# An antibody Fv against a DRBM domain-containing protein from Sordariales

The surface that the antibody covers on this DRBM domain-containing protein from Sordariales centres on a loop rich in aromatic residues. Beside the loop, arginines project from a stretch of strand, and helical residues line the rim. All structures and binding effects described here come from computation rather than experiment.

Target sequence: MAYCRWTDMLKEICRVNNIAEPEYKLFSDRRGGRTAWSSTVYVSGAPYNSRFWYDGQYLQNAREDAAEVALKCIMPVLMCSPASSPSTSSTTPNLGRRY

Starting Fv: VH: QVQLPESGPRLVKPSETLSLTCSVSGEGVSITDNPYTWIRQHPGKGLEWIGNIEGDGTTSYSPSLKTRLTISIDTSKNQFYLRLNSATAADTAVYYCARTHMPLSRSGGRSYTIMVWGQGTTVTVSS VL: DIVMTQSPLSLPVTPGEPASISCRSSQSLLDDDGNNALDWYLQKPGQSPQLLIYLASYRASGVPDRFSGSGSGTYFTLKISRVEAEDVGVYYCMQSIDESLTFGQGTKVEIK

Backbone model:
Amino acid sequence: MAYCRWTDMLKEICRVNNIAEPEYKLFSDRRGGRTAWSSTVYVSGAPYNSRFWYDGQYLQNAREDAAEVALKCIMPVLMCSPASSPSTSSTTPNLGRRY
Amino acid sequence: QVQLPESGPRLVKPSETLSLTCSVSGEGVSITDNPYTWIRQHPGKGLEWIGNIEGDGTTSYSPSLKTRLTISIDTSKNQFYLRLNSATAADTAVYYCARTHMPLSRSGGRSYTIMVWGQGTTVTVSS
Amino acid sequence: DIVMTQSPLSLPVTPGEPASISCRSSQSLLDDDGNNALDWYLQKPGQSPQLLIYLASYRASGVPDRFSGSGSGTYFTLKISRVEAEDVGVYYCMQSIDESLTFGQGTKVEIK
């Protein structure tokens, strides 16, 4: 994998598999006098929630978190059924597994 | 891919100020995107945290160093800095800058995970 | 101030065998969200440290699944299911509850 960011990797995986570009939604909450942010990314309509909340100056970390969750759910399925069970999303892996 | 070269004088005289610069680079990387930290490792010893800095200039300092320590940021140069006043031989170490990830807890507390470490630079405090 | 105590401090291993390192904190590392602010780092000989496990049990990107972390509160364990020669180095636990950071003393893992 040549990408530095989870959001870039997710975008590329979607592009090569003819899946619509991932869509990120942001949510806010008040935490100890700070506004905290989380994100959900949608891939083919399926939601993947970030695990954590972030200060507003680090809003992109919320998106990266959600993208990581999405990729870790999607990539094992793609890797586990290469020939005998093609991805239901019509996905074709194009990446080396190692980072 | 984030790159975090540390730079500054490698030899510092006792009682003078130890000063280091971390230059943050990489495709699409801004020093305001994540918190950053300084860590050091004395010869043959373990890791010691020095302090953190956020994009807005907010700092957290190790209690053992805070009376001598200043960490600062220059967002226009994509750099952050370490100044440790009144250096002694005990400050001889490898100094690392690092990029962190900081989720907030429900009470707003910060928790720092060190995601990327610089290569480190050896600073010797000696006459 | 939170004290982090690792055990053992030296761990000779035979490749192919399991290995386990423990880390104990003087205070609970469990935060308000139910996460444990405890990370594991590996410093291979001649290299900068690298993140292995964060928040007690999450593997960092690119870390093989033979590494696993567990534990909660004040007691944590890093396990290597089958040690490989490339796993030698010094392992550190680190706490980051409430903006301060403290490392354990390190555990030196080497081939015997």

HC and LC denote the antibody's heavy and light chains, and residues are numbered sequentially along each chain rather than by an antibody scheme.

In the starting complex, CDR-H3 lies along target Phe52, Trp53, Tyr54 and Asp55, while CDR-H1 and CDR-H2 meet target Gln57 and Tyr58. HC Glu54 forms a salt bridge with target Arg34, and LC Asp33 forms one with target Arg31. The light chain also reaches target Arg51, Phe52 and Trp6. Each trial mutates the current lead, initially this starting design, and is compared with it.

## CDR-L2 and the middle of CDR-H3

Trial 1 makes LC R59H, and predicted binding is much weaker. The original arginine in CDR-L2 only grazes target Lys72, yet with histidine the model cannot place the antibody reliably. So marginal a contact does not explain the result.

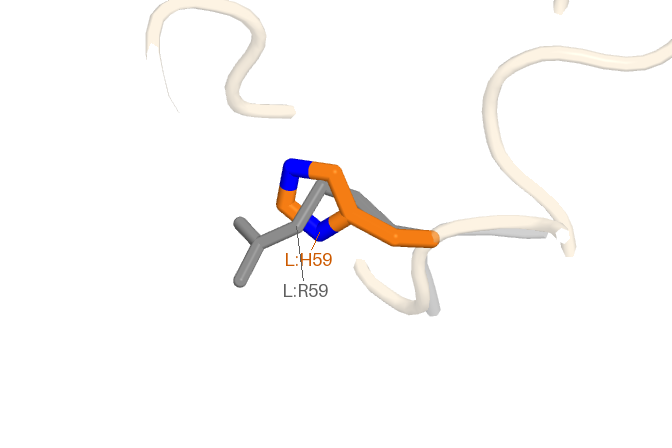
LC R59H overlaid on the earlier pose, with the old side chain in gray and the new one in orange; target residues, blue in these close-ups, are too distant to appear here. Only one of the repeated predictions is pictured each time, with dashes for its possible hydrogen bonds; the description keeps to bonds found in a majority of the models.

With HC L104N in trial 2, the antibody is far less likely to bind, by the model. HC Leu104 nestles against target Ala36, Tyr54 and Asp55, and its backbone hydrogen-bonds to target Arg31 and to the backbone of target Trp53. The asparagine variant has no dependable binding mode. Asparagine could in principle make the same backbone bonds, so the likely loss is the nonpolar packing that seats this part of the loop.

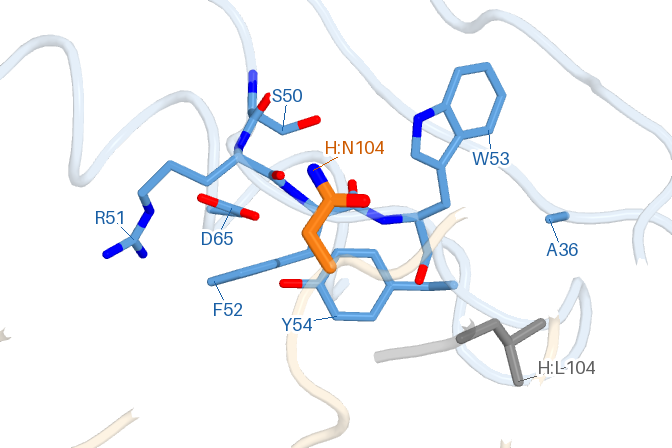
HC L104N overlaid on the earlier pose, among target residues including Ala36, Phe52, Trp53 and Tyr54.

## Around target Tyr58 and Trp6

Trial 3 combines HC D33V, P35Q and P103G, and predicted affinity falls sharply. In the current lead, HC Asp33 brushes target Tyr58 and Asn61, HC Pro35 rests against target Tyr58, and HC Pro103 rests against target Phe52. The variant's placement is uncertain. Replacing the prolines may cost both ring packing and backbone rigidity, but no one mutation can be blamed.

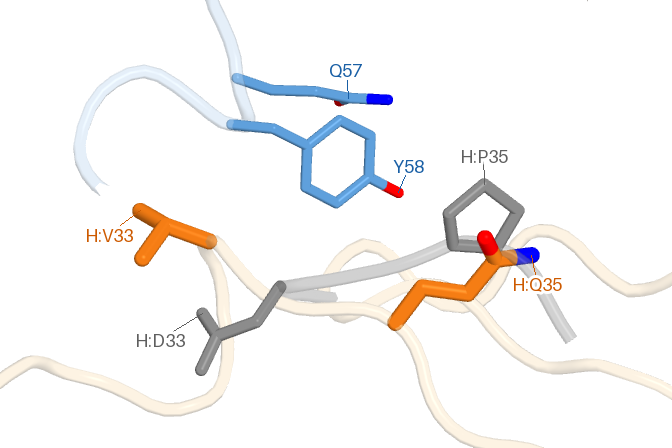
HC D33V and P35Q with target Gln57 and Tyr58.

HC D33H, in trial 4, is predicted to be neutral. The histidine's backbone hydrogen-bonds to target Asn61, where the aspartate makes only passing contact, while LC Ser61 loses its packing against target Trp6. The negative charge at this CDR-H1 position appears dispensable, and the current lead is unchanged.

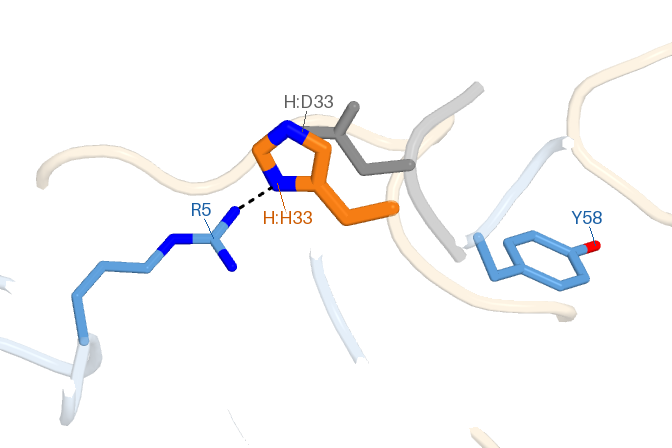
HC D33H with target Arg5 and Tyr58.

The variant of trial 5, carrying HC G55W, S105G and S107P, is expected to be a much weaker binder. HC Gly55 in CDR-H2 lies close enough to target Tyr58 for a backbone hydrogen bond. In CDR-H3, both serines skim target Arg31, and HC Ser107 also skims target Gly32. No reliable complex emerges after mutation. Tryptophan may crowd the tyrosine, or the new glycine and proline may reshape CDR-H3; the trial cannot separate these possibilities.

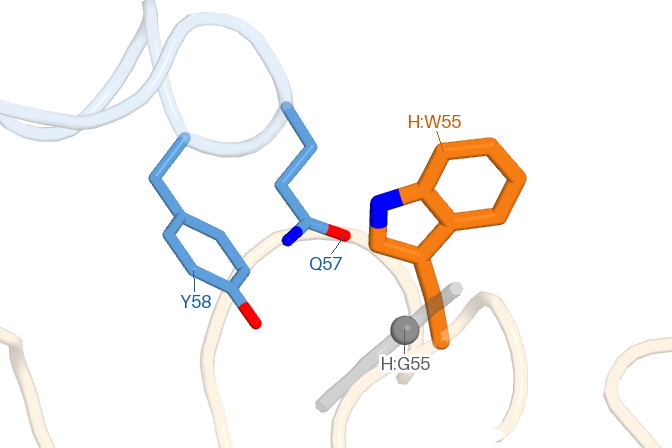
HC G55W overlaid on the earlier pose, beside target Gln57 and Tyr58.

Trial 6 introduces LC S61G, and predicted binding is essentially unchanged. The serine in CDR-L2 sits against target Trp6, whereas glycine, lacking a side chain, scarcely reaches it. This peripheral contact seems to contribute little, and the mutation is not kept.

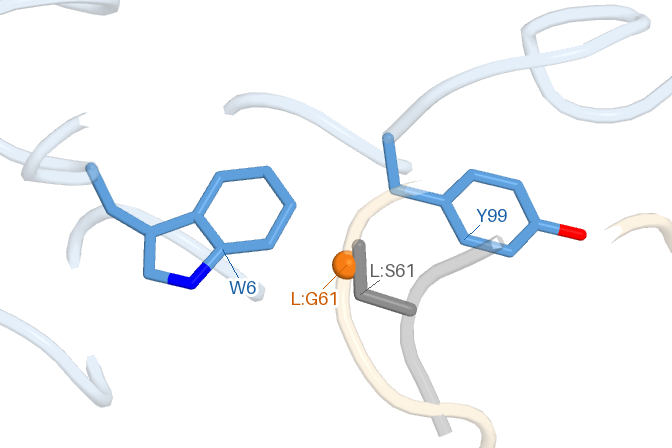
LC S61G with target Trp6 and Tyr99.

In trial 7, HC P35Y is predicted to be strongly deleterious. Proline lays its compact ring against target Tyr58, but with tyrosine in its place the model finds no convincing arrangement of the complex. Although aromatic rings often stack well, this position may need proline's particular shape or its restraint on the CDR-H1 backbone.

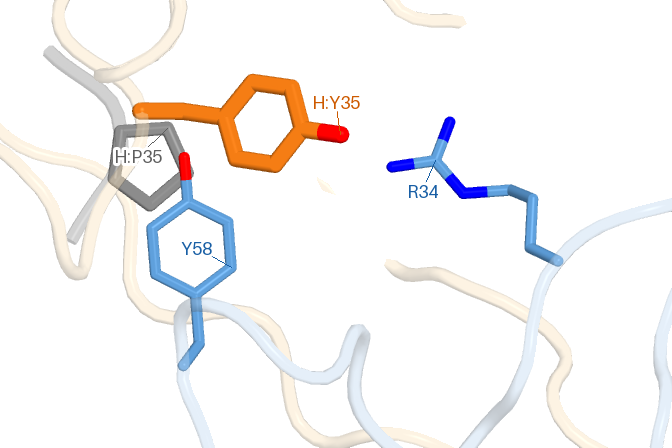
HC P35Y overlaid on the earlier pose, near target Arg34 and Tyr58.

## The heavy chain along the aromatic loop

Trial 8 makes HC H101I, and predicted affinity rises. The histidine in CDR-H3 both hydrogen-bonds to target Tyr54 and leans against it, whereas isoleucine merely brushes target Asn61. The contacts therefore do not account for the gain, though a branched nonpolar residue may suit the loop's conformation or be easier to bury. This variant becomes the current lead.

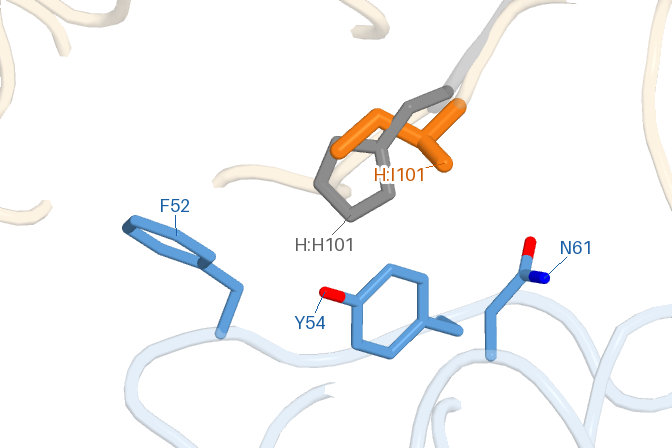
HC H101I with target Phe52, Tyr54 and Asn61.

HC P35A, in trial 9, leaves the antibody much less likely to bind, by the model. The proline's contact with target Tyr58 again gives way to an uncertain placement. Since small alanine fares as poorly as large tyrosine, crowding cannot be the whole explanation. Proline itself appears to matter, which would also fit the result of trial 3, where glutamine is among the mutations.

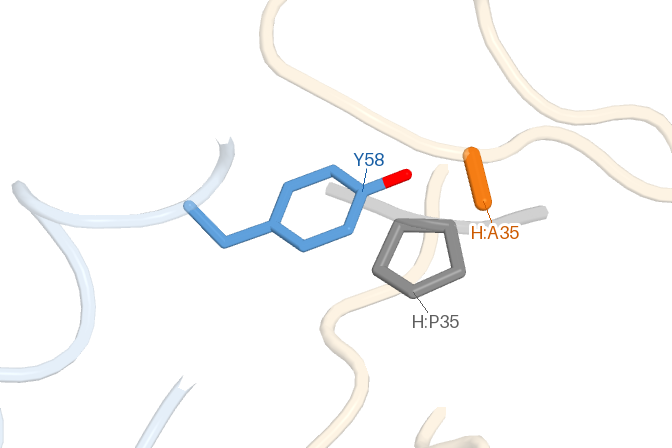
HC P35A beside target Tyr58.

Trial 10 brings together HC G55S, R110P and M115L, and predicted binding is stronger. HC Ser55 keeps glycine's backbone hydrogen bond to target Tyr58 and adds packing against that residue, although HC Glu54 loses its own hydrogen bond and packing there. Proline at HC 110 removes a positive charge from the vicinity of target Arg34 and makes only light contact with it. Neither methionine nor leucine at HC 115 engages the target consistently in this comparison. A closer fit and reduced repulsion are both plausible causes, but neither is isolated. All three mutations pass into the current lead.

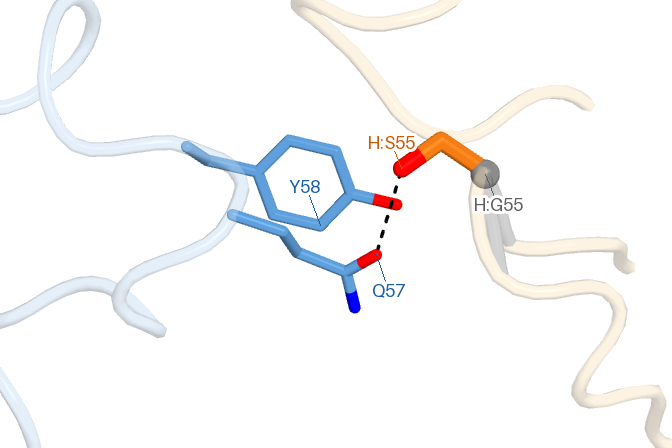
HC G55S with target Gln57 and Tyr58, the earlier binder overlaid on the new pose.

With HC P103R in trial 11, the antibody is expected to be a stronger binder. Arginine lies against target Phe52, as proline does, and its long chain and flat guanidinium group are well suited to an aromatic face. Nearby, HC Ile101 now settles against target Tyr54 and Asn61, and HC Met102 against target Asp55. A backbone hydrogen bond from HC Asp33 to target Asn61 is lost, as is the packing of LC Tyr58 against target Arg51. The gain may reflect a better seating of CDR-H3 as a whole, and the mutation joins the current lead.

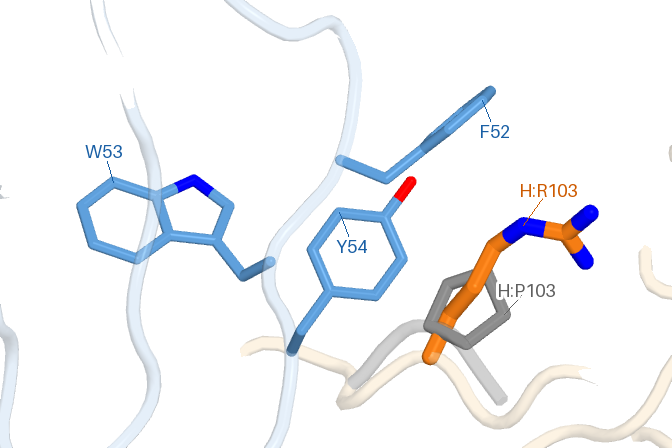
HC P103R with target Phe52, Trp53 and Tyr54.

## The target's arginines and the rim

Trial 12 reverses a charge with HC R106E, which is predicted to be neutral. The arginine sits near the similarly charged target Arg31, so glutamate might seem a natural partner. It makes only glancing contact, however, and forms no salt bridge. Charge may count for little at this CDR-H3 position, and the current lead keeps its arginine.

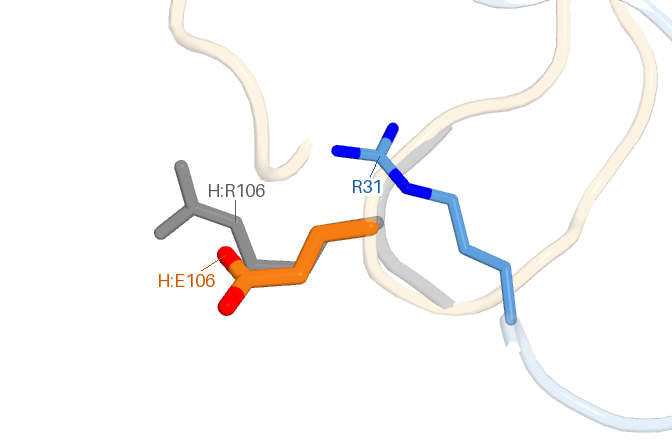
HC R106E beside target Arg31.

In trial 13, HC L104K makes predicted affinity fall steeply. Leucine in the current lead is surrounded by target Arg34, Ala36, Tyr54 and Asp55, with backbone hydrogen bonds to target Arg31 and Trp53. The lysine variant adopts a different pose in which these interactions are absent and its positive charge lies near target Arg31. Taken with the asparagine of trial 2, this suggests that the site needs a nonpolar side chain.

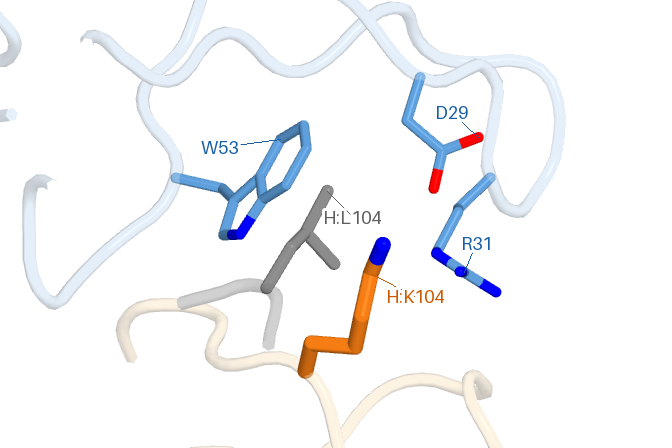
HC L104K with target Asp29, Arg31 and Trp53, the earlier binder overlaid on the new pose.

Trial 14 combines HC D33V, E54S and L115I, and predicted binding is weaker. Valine at HC 33 stays as loosely associated with target Tyr58 and Asn61 as aspartate. Serine at HC 54 escapes the nearby negative charge of target Asp55, but gives up the salt bridge to target Arg34 and the hydrogen bond to target Gln57. Isoleucine at HC 115 loses the contact that leucine by now makes with target Tyr99, and HC Ile101 loses its packing against target Asn61.

Target Arg34 finds new partners in LC Glu99 and the backbone of HC Gly108, apparently without making up the difference. Removal of HC Glu54 is a plausible cause, though it is not tested alone, and the variant is set aside.

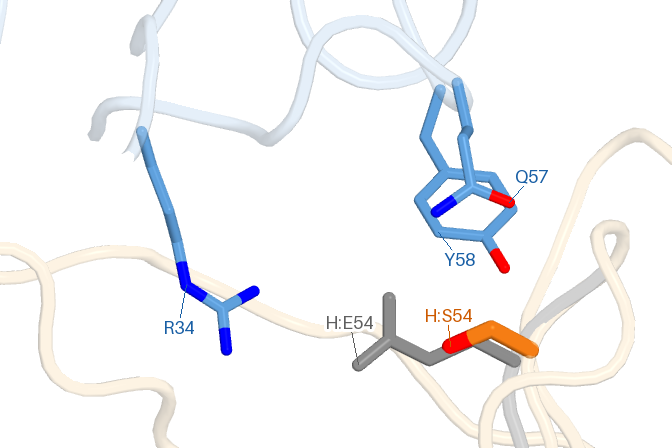
HC E54S with target Arg34, Gln57 and Tyr58.

Trial 15 introduces HC R99K, HC L115E and LC S61R, and predicted affinity holds level. Neither new HC residue maintains contact with target Tyr99, which the original arginine grazes and the leucine lies against. LC Arg61 reaches further than serine, resting against target Trp6 and hydrogen-bonding to the backbone of target Cys4. HC Asn34 gains a hydrogen bond to target Asn61 and HC Arg103 gains packing against target Tyr54, while HC Ile101 loses its hold on both. These gains and losses may cancel, or may each be small. The current lead stands.

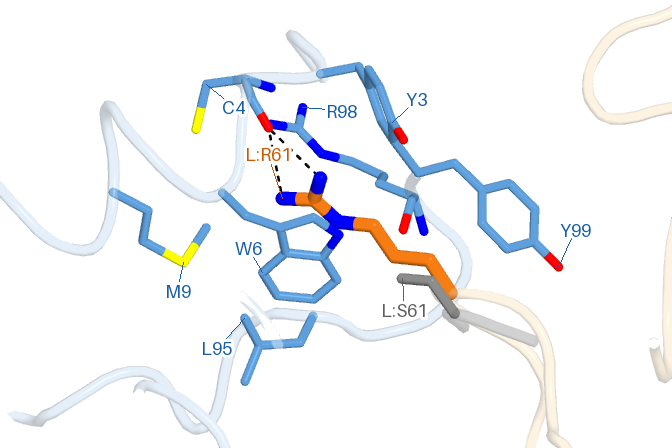
LC S61R among target residues including Cys4, Trp6 and Tyr99.

## The interface as a whole

The best design overall is that of trial 11, which carries HC G55S, H101I, P103R, R110P and M115L with an unchanged light chain. Its predicted binding is far stronger than that of the starting Fv, and its interface is modelled with confidence.

Final Fv: VH: QVQLPESGPRLVKPSETLSLTCSVSGEGVSITDNPYTWIRQHPGKGLEWIGNIESDGTTSYSPSLKTRLTISIDTSKNQFYLRLNSATAADTAVYYCARTIMRLSRSGGPSYTILVWGQGTTVTVSS VL: DIVMTQSPLSLPVTPGEPASISCRSSQSLLDDDGNNALDWYLQKPGQSPQLLIYLASYRASGVPDRFSGSGSGTYFTLKISRVEAEDVGVYYCMQSIDESLTFGQGTKVEIK

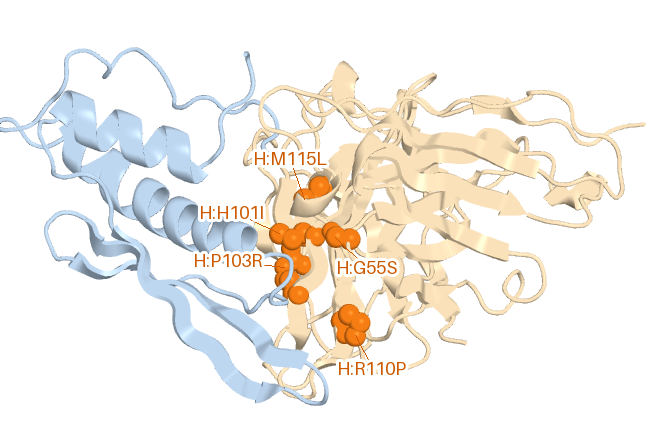
The final complex, with the target in pale blue, the antibody in pale orange and side chains that differ from the start as orange spheres.

The predictions favor a CDR-H3 fitted closely to the target's aromatic loop: leucine at HC 104 between target Ala36 and Tyr54, nonpolar isoleucine at HC 101, and arginine at HC 103 against target Phe52. Around target Tyr58 they favor proline at HC 35 and, less certainly, a small residue such as serine at HC 55. They are also consistent with keeping acidic partners for the target's arginines, HC Glu54 for Arg34 and LC Asp33 for Arg31, although the former is only changed in combination and the latter is never varied.

Positions HC 33, HC 106 and LC 61 appear tolerant of the substitutions tried. The changes to avoid, by the model, are polar or charged residues at HC 104, loss of the proline at HC 35, and histidine in place of LC Arg59, whose importance is not evident from its contacts.